Side-chain replacements in a minibinder against a bacterial four-helix bundle

The target is a bacterial four-helix bundle protein, possibly one domain of a longer chain. The site is a helical surface formed mainly by its C-terminal stretch, and the binder is a 94-residue minibinder.

Target sequence: MSEVERLLVKSFDFSVRITELIKYLERENKSFPLSGRLLECAAGIGVCMKQAASAGSMSFETNQKALSYASEAEYLLELMEKTEYLTEKQSRPILGDCRGLMSAIAALNIKQKGKD

Starting binder: SVSDEDPAGLSPSLLFLVTAYAAEEGDRELAEDVNEPAKKRLIREGTADDVEFVFDLFEEWLENVSDENRAFVRKLYASVKSDLSDVREERRAQ

Co-folded model of the target and the binder:
């Protein structure tokens, strides 16, 4: 399985996890005002990975777009923790997943820049 | 192949995440190539929170590292401690 295909799977799983998180918070009457944006960022990573998989490679521009979405998702998750929508214990595994995606996407970017 | 001045315009904290990812994928050359400019960027531009994030990253990484990678990760962390411990204390005091 190619690195892009692995990222496509991981990004989809991340979107699912974010969806489950938002549903949980709504059920607990703790709706985070920026939940819609968080979900858009998670899905944005997945769309970028799907475009790269269809193209057979990841362009620099698509990579940068995916990193931008992932960075914003990280920020929003950190904000949720700081504003007590999530405890540190709740946010840690989700942030771990987000940062795992970020690091893998960034590694591809570095490899591509070094080849050019 | 990786420029140590500005690898793809990435933040210092993200560069250390790339270091960890590369090492765990078995690409030790990439891990070392990113770790050095990441330290320089952290010293030059890192906030107190950025510095604490990096130390926390290495501590958590070592708690979960495979036997195969333990010595390598300790080497990278020793380099970080050597270069950044004084910076860490200075930024904590601010």
């Amino acid at each position: 399985m190619s690195e892009v295909e692995r990222l496509l799977v991981k990004s989809f799983d991340f979107s699912v996890r974010i969806t489950e998180l938002i549903k949980y918070l709504e059920r607990e009457n703790k709706s985070f005002p920026l939940s819609g944006r968080l979900l858009e960022c998670a899905a944005g990573i997945g769309v970028c990975m799907k475009q790269a998989a269809s193209a057979g490679s990841m362009s620099f521009e698509t990579n940068q777009k995916a990193l931008s979405y992932a960075s914003e998702a990280e920020y929003l998750l950190e904000l949720m923790e700081k504003t007590e929508y999530l405890t540190e214990k709740q946010s840690r595994p989700i942030l771990g997943d987000c940062r795992g995606l970020m690091s893998a996407i960034a590694a591809l970017n570095i490899k591509q820049k070094g080849k050019d | 192949s990786v420029s140590d001045e500005d690898p793809a315009g990435l933040s210092p904290s993200l560069l250390f995440l790339v270091t960890a990812y590369a090492a765990e994928e078995g690409d030790r050359e990439l891990a070392e190539d990113v770790n050095e400019p990441a330290k320089k960027r952290l010293i030059r531009e890192g906030t107190a929170d950025d510095v604490e994030f990096v130390f926390d990253l290495f501590e958590e990484w070592l708690e979960n590292v495979s036997d195969e990678n333990r010595a390598f990760v300790r080497k990278l962390y020793a380099s970080v401690k050597s270069d950044l411990s004084d910076v860490r204390e200075e930024r904590r005091a601010q």

At the start, binder helix 1 lays L14 against target M102 and A106, L17 against R99, V18 against A106, A107 and I110, and Y21 against S103, A104 and A107. Binder V2 and L10 also meet target I110, while binder L30 meets K111. Binder E25 and E60 form salt bridges with target R6 and R92, respectively.

All structures and outcomes here are computational predictions, untested by experiment. Each step makes replacements in the best binder so far, which we call the baseline.

We begin with L10Y, in the binder's N-terminal loop, and predicted binding is stronger. The leucine touches only target I110. Tyrosine keeps that contact, extends to target L67 and A106, and hydrogen bonds to N63 and N109. A ring with a polar tip seems well suited to this hydrophobic patch edged with asparagines. L10Y enters the baseline.

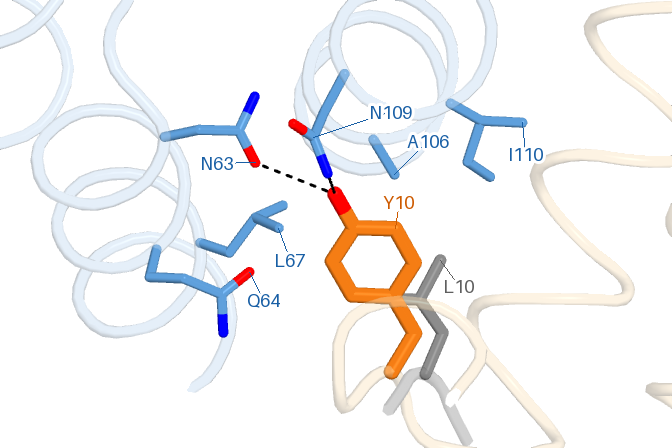
L10Y beside target N63, L67, A106, N109 and I110, with the old side chain gray, the new one orange and target residues blue. In every panel, a dashed line is a polar contact in that particular model; the text goes by what most predictions agree on, which may be fewer bonds.

At the same position, Y10R ranks far lower. The binder no longer has a reliable placement, so we cannot assign contacts to the arginine. Presumably a flexible, charged chain cannot reproduce the ring's fit against target L67, A106 and I110, even though it can donate hydrogen bonds. Tyrosine stays.

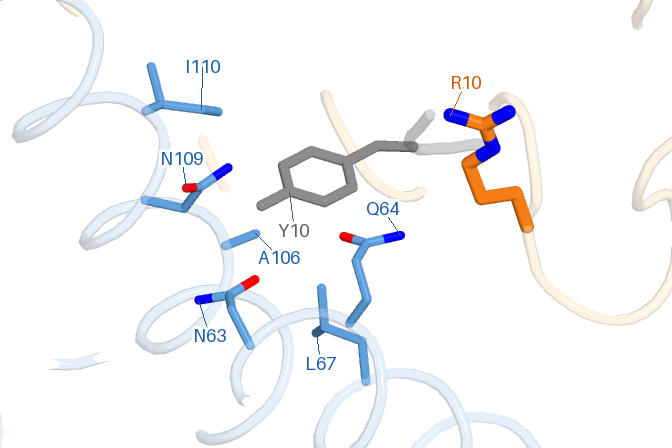
Y10R laid onto the earlier pose, near target N63, L67, N109 and I110.

Y21E, in helix 1, is predicted to destabilize the complex. The tyrosine covers target S103, A104 and A107, whereas with glutamate the docking becomes uncertain. These small, neutral residues offer a carboxylate no countercharge, which may explain the loss.

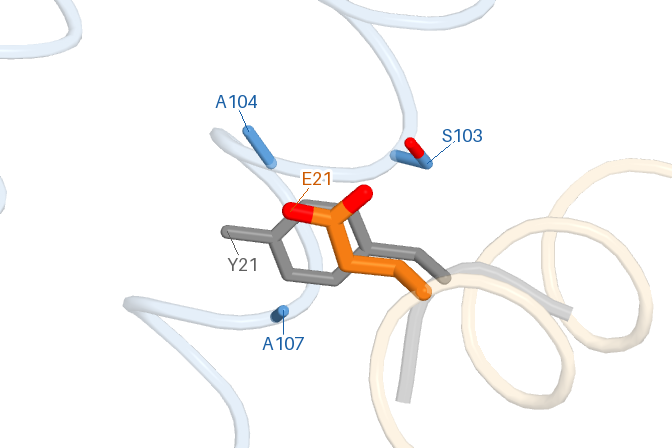
Y21E with target S103, A104 and A107.

Back in the loop, D6L is predicted to bind much more tightly. The aspartate only grazes target K113, while leucine settles against target I110. The likely benefit is that a little-used charge gives way to another member of the hydrophobic cluster around that isoleucine. D6L is carried forward with L10Y.

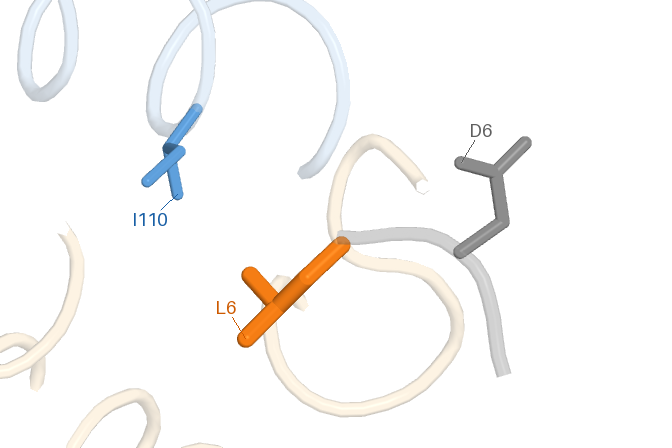
D6L beside target I110, with the old binder laid onto the new pose.

With S13R in helix 1, predicted binding is weaker. Serine has no consistent partner, and arginine merely brushes target E78. Elsewhere, binder L14 gains target L67 while binder V34 loses I110, hinting at a shift in packing that the glancing contact does not repay. The baseline is unchanged.

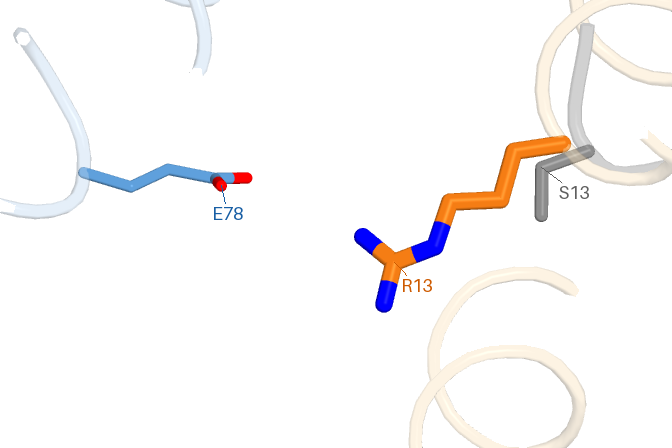
S13R with target E78.

L14V, one position along the helix, is predicted to be severely damaging. Leucine rests on target M102 and A106, and the valine variant finds no convincing binding mode. Valine is still hydrophobic, but it is shorter, branches closer to the backbone and favors helices less, so it probably cannot fill the same space.

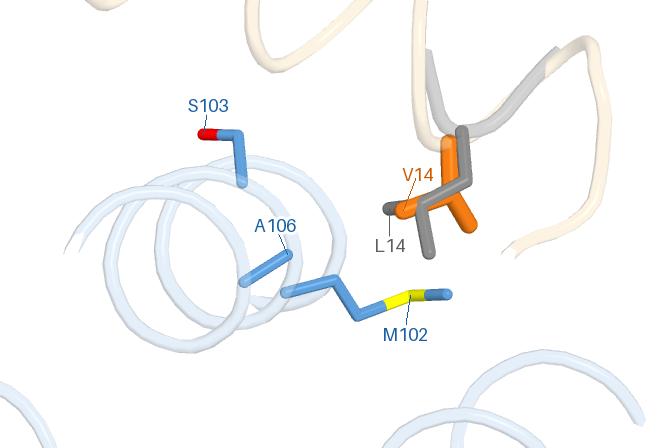
L14V with target M102, S103 and A106.

V18A, also in helix 1, ranks far below the baseline. Valine spans target A106, A107 and I110; with alanine, the binder's position is unresolved. Because the two target alanines project so little, the binder probably has to supply the bulk here, and a lone methyl group would leave a gap.

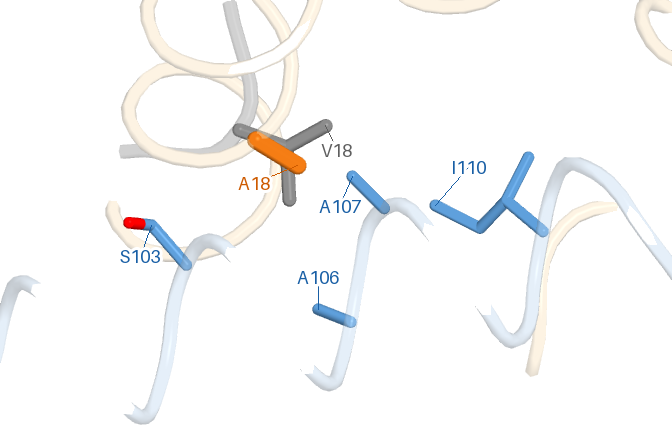
V18A with target S103, A106, A107 and I110.

The next step combines V2N/Y10R/L14I, and predicted binding is much weaker. It alters the loop's contacts around target I110 and the helix's contacts with M102 and A106, and no dependable arrangement emerges. Y10R is already damaging alone, so we learn little about the other two replacements.

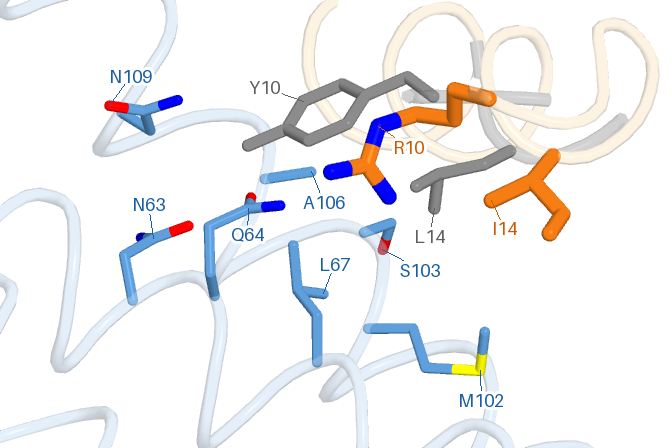
Y10R/L14I laid onto the earlier pose, near target N63, L67, M102, A106 and N109.

L17Y in helix 1 is predicted to destabilize the complex greatly. Like leucine, tyrosine lies against target R99, and it adds a hydrogen bond to that residue and a backbone hydrogen bond with target S103. Meanwhile, binder E25 loses its salt bridge to target R6. The larger ring may disturb how the helix sits, but the contacts do not explain so large a drop.

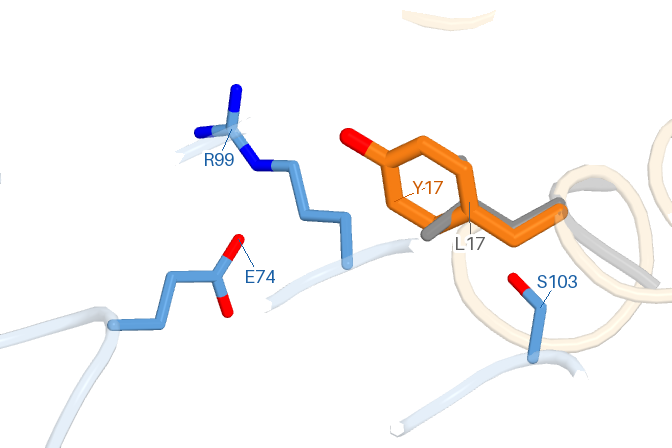
L17Y with target E74, R99 and S103.

Together, S13R/Y21H/N35F are predicted to be advantageous. In helix 1, histidine retains the tyrosine's contacts with target S103 and A104 but not A107, and R13 sits near target R99, a nominally repulsive pairing. Position 35, in helix 2, has no persistent target contact before or after. The gain may come from new packing elsewhere, of binder L14 on target L67 and binder F53 on target R99. No single replacement can take the credit, and all three join the baseline, although S13R alone ranks lower.

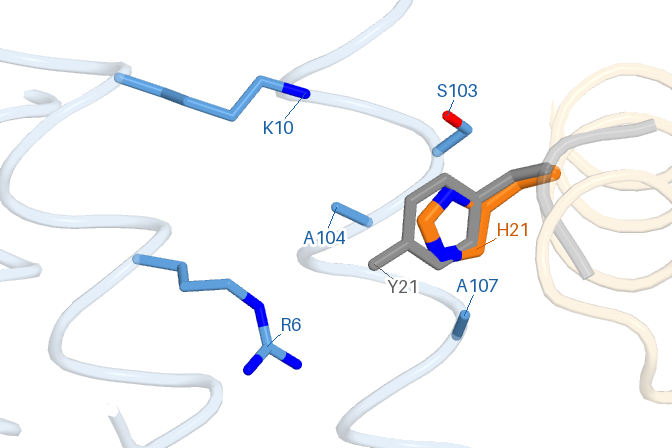
Y21H with target R6, K10, S103, A104 and A107.

Against this baseline, V2Y/L14Y/V18Q ranks far lower. The original side chains form a nonpolar surface against target L67, M102, A106, A107 and I110, and the variant cannot be placed with confidence. Crowding at binder position 14 and burial of a polar amide at 18 are plausible causes, though inseparable from the loop replacement.

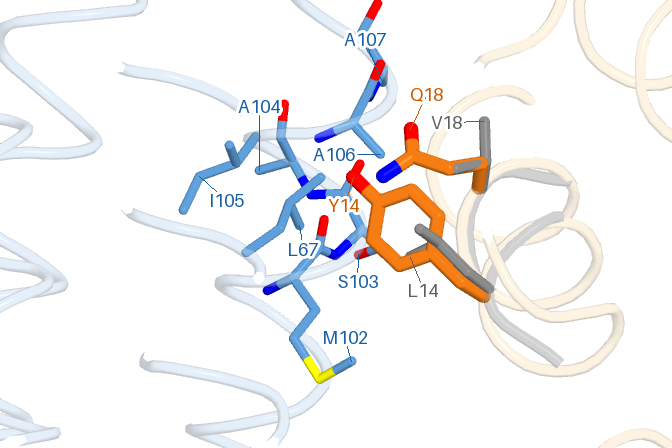
L14Y/V18Q laid onto the earlier pose, near target L67, M102, A106 and A107.

The E5L/L14A/H21F variant is predicted to bind far more weakly. In the baseline, loop residue E5 only skims target K113, H21 covers S103 and A104, and L14 bridges L67, M102 and A106. The variant's contacts are too uncertain to read. Given L14V, shortening L14 is the natural suspect, but the other replacements may contribute.

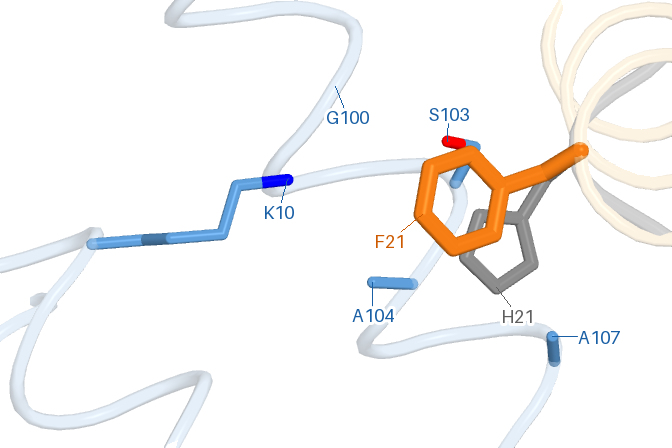
H21F laid onto the earlier pose, near target K10, G100, S103, A104 and A107.

In helices 2 and 3, L30F/F53H/E60R weakens predicted binding. F30 keeps the leucine's contact with target K111 and adds A107 and I110. However, H53 lets go of target R99, and reversing the charge at binder position 60 removes the salt bridge to target R92. Binder L14 and L17 also lose target L67 and R99, respectively. These losses apparently outweigh new salt bridges from binder R13 and D27 to target E74 and K111, and a contact between binder V18 and target S103.

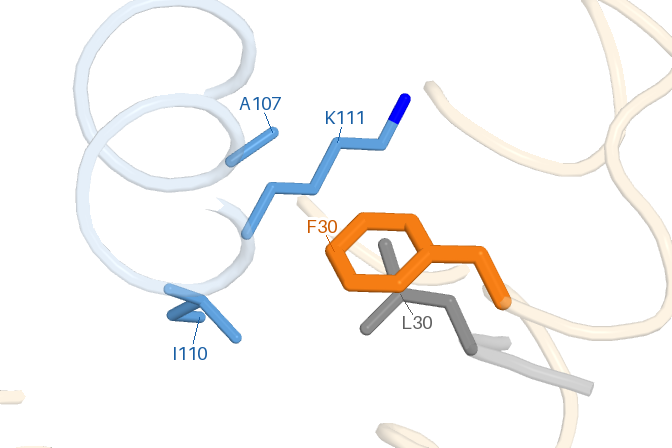
L30F with target A107, I110 and K111.

L17E/L30Y/E60Q is predicted to be highly damaging. The original residues, one from each of helices 1 to 3, engage target R99, K111 and R92, and the variant has no well-defined docking. Glutamate might look like a good partner for R99, but leucine may be exploiting the arginine's hydrocarbon stem instead. Glutamine also removes the charge facing R92, so the blame cannot be assigned.

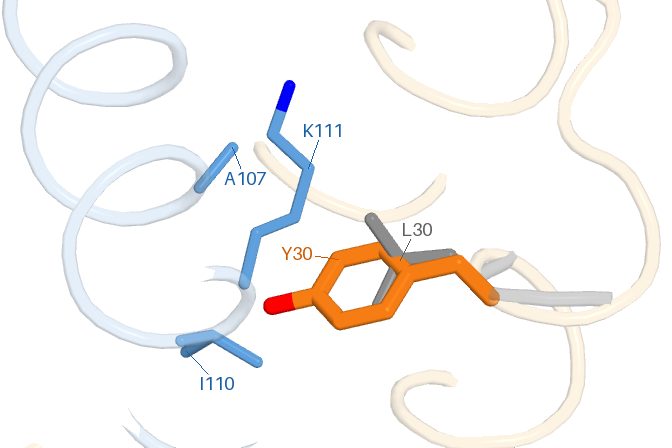
L30Y laid onto the earlier pose, near target A107, I110 and K111.

V51L in helix 3 is predicted to be tolerated, ranking about level with the baseline. Neither side chain engages the target consistently. Binder L14 loses its contact with target L67, which suggests that this particular contact is dispensable. The replacement is not kept.

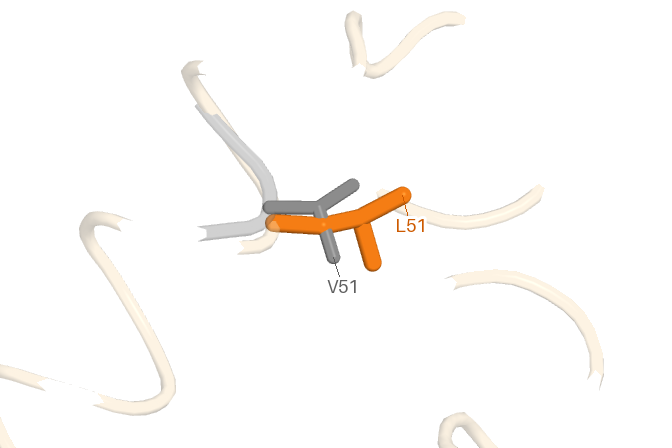
V51L, with no target residue close enough to draw.

Next door, E52D leaves predicted binding essentially unchanged. Neither acid has a lasting partner on the target. Binder R13 is no longer close to target R99, yet separating those like charges brings no evident benefit. The baseline keeps E52.

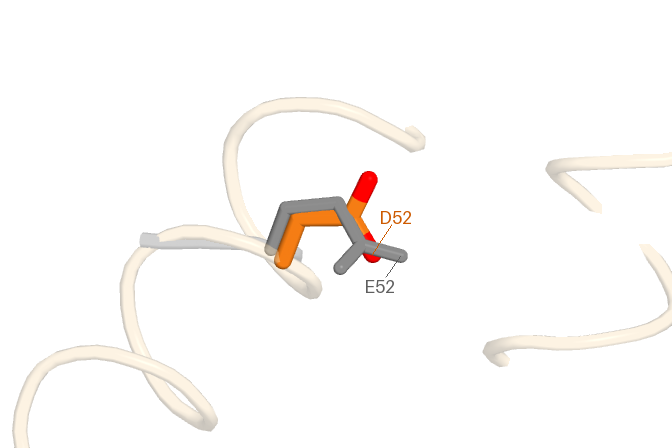
E52D, with no target residue within drawing range.

F53N, also in helix 3, ranks much lower. Phenylalanine leans on target R99, whereas asparagine makes no stable contact. An aromatic face can pack along an arginine and interact favorably with its charge, which a small amide would do poorly. Binder R13 again gains a salt bridge to target E74, and again the variant falls short.

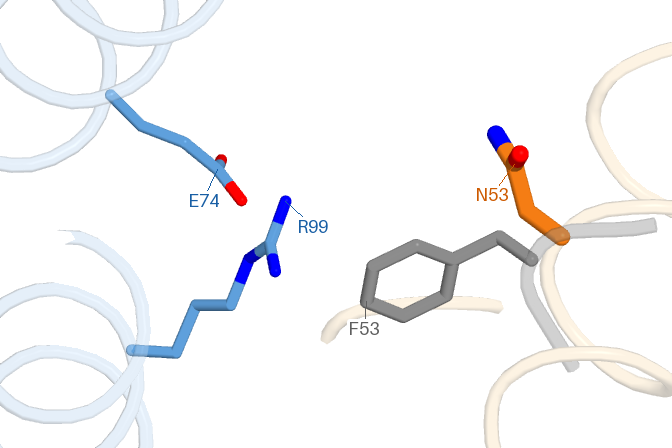
F53N with target E74 and R99.

With E5Q/L17V/V18L, predicted binding is far weaker. Besides altering the loop near target K113, this swaps the helix 1 side chains facing target R99 and the A106, A107 and I110 patch, and no trustworthy pose results. The swap preserves overall hydrophobicity, so shape probably matters, although none of the replacements is isolated.

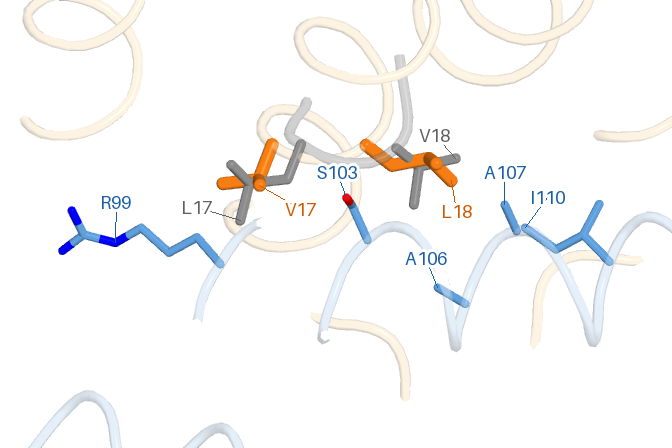
L17V/V18L with target R99, S103, A106, A107 and I110.

The best design overall carries D6L/L10Y/S13R/Y21H/N35F. It ranks far above the start, and its interface is confidently predicted.

Final binder: SVSDELPAGYSPRLLFLVTAHAAEEGDRELAEDVFEPAKKRLIREGTADDVEFVFDLFEEWLENVSDENRAFVRKLYASVKSDLSDVREERRAQ

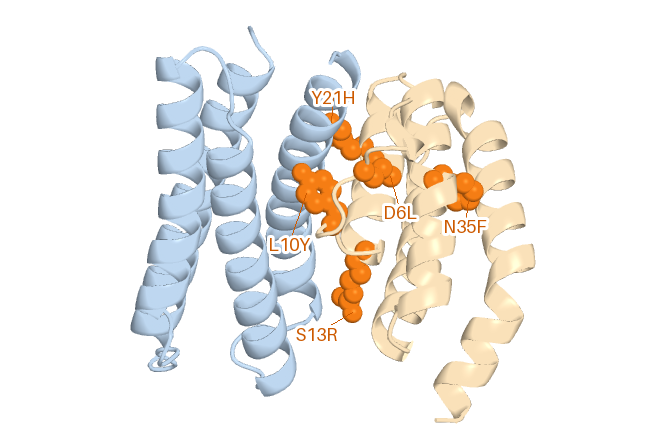
The final complex, with the target pale blue, the binder pale orange and side chains that differ from the start as orange spheres.

For this target, the predictions favor closely fitted hydrophobic packing along the helix from R99 to K111. In the binder's loop, they favor leucine at 6 against target I110, and tyrosine at 10, which combines packing with hydrogen bonds to target N63 and N109. In helix 1, they favor L14, L17 and V18: every variant that alters one ranks far lower, even when the replacement looks conservative. Binder position 21 accommodates tyrosine or, in the combination tested, histidine over target S103 and A104. In helix 3, phenylalanine at 53 is favored against target R99. Binder V2, L30, V34 and the E60 salt bridge complete the interface, though their individual contributions are untested.

The changes to avoid are arginine at binder position 10, glutamate at 21, smaller side chains at 14 or 18, tyrosine at 17, and a small polar residue at 53. Extra hydrogen bonds or salt bridges do not by themselves improve predicted binding, and they appear to be a poor trade for well-fitted packing.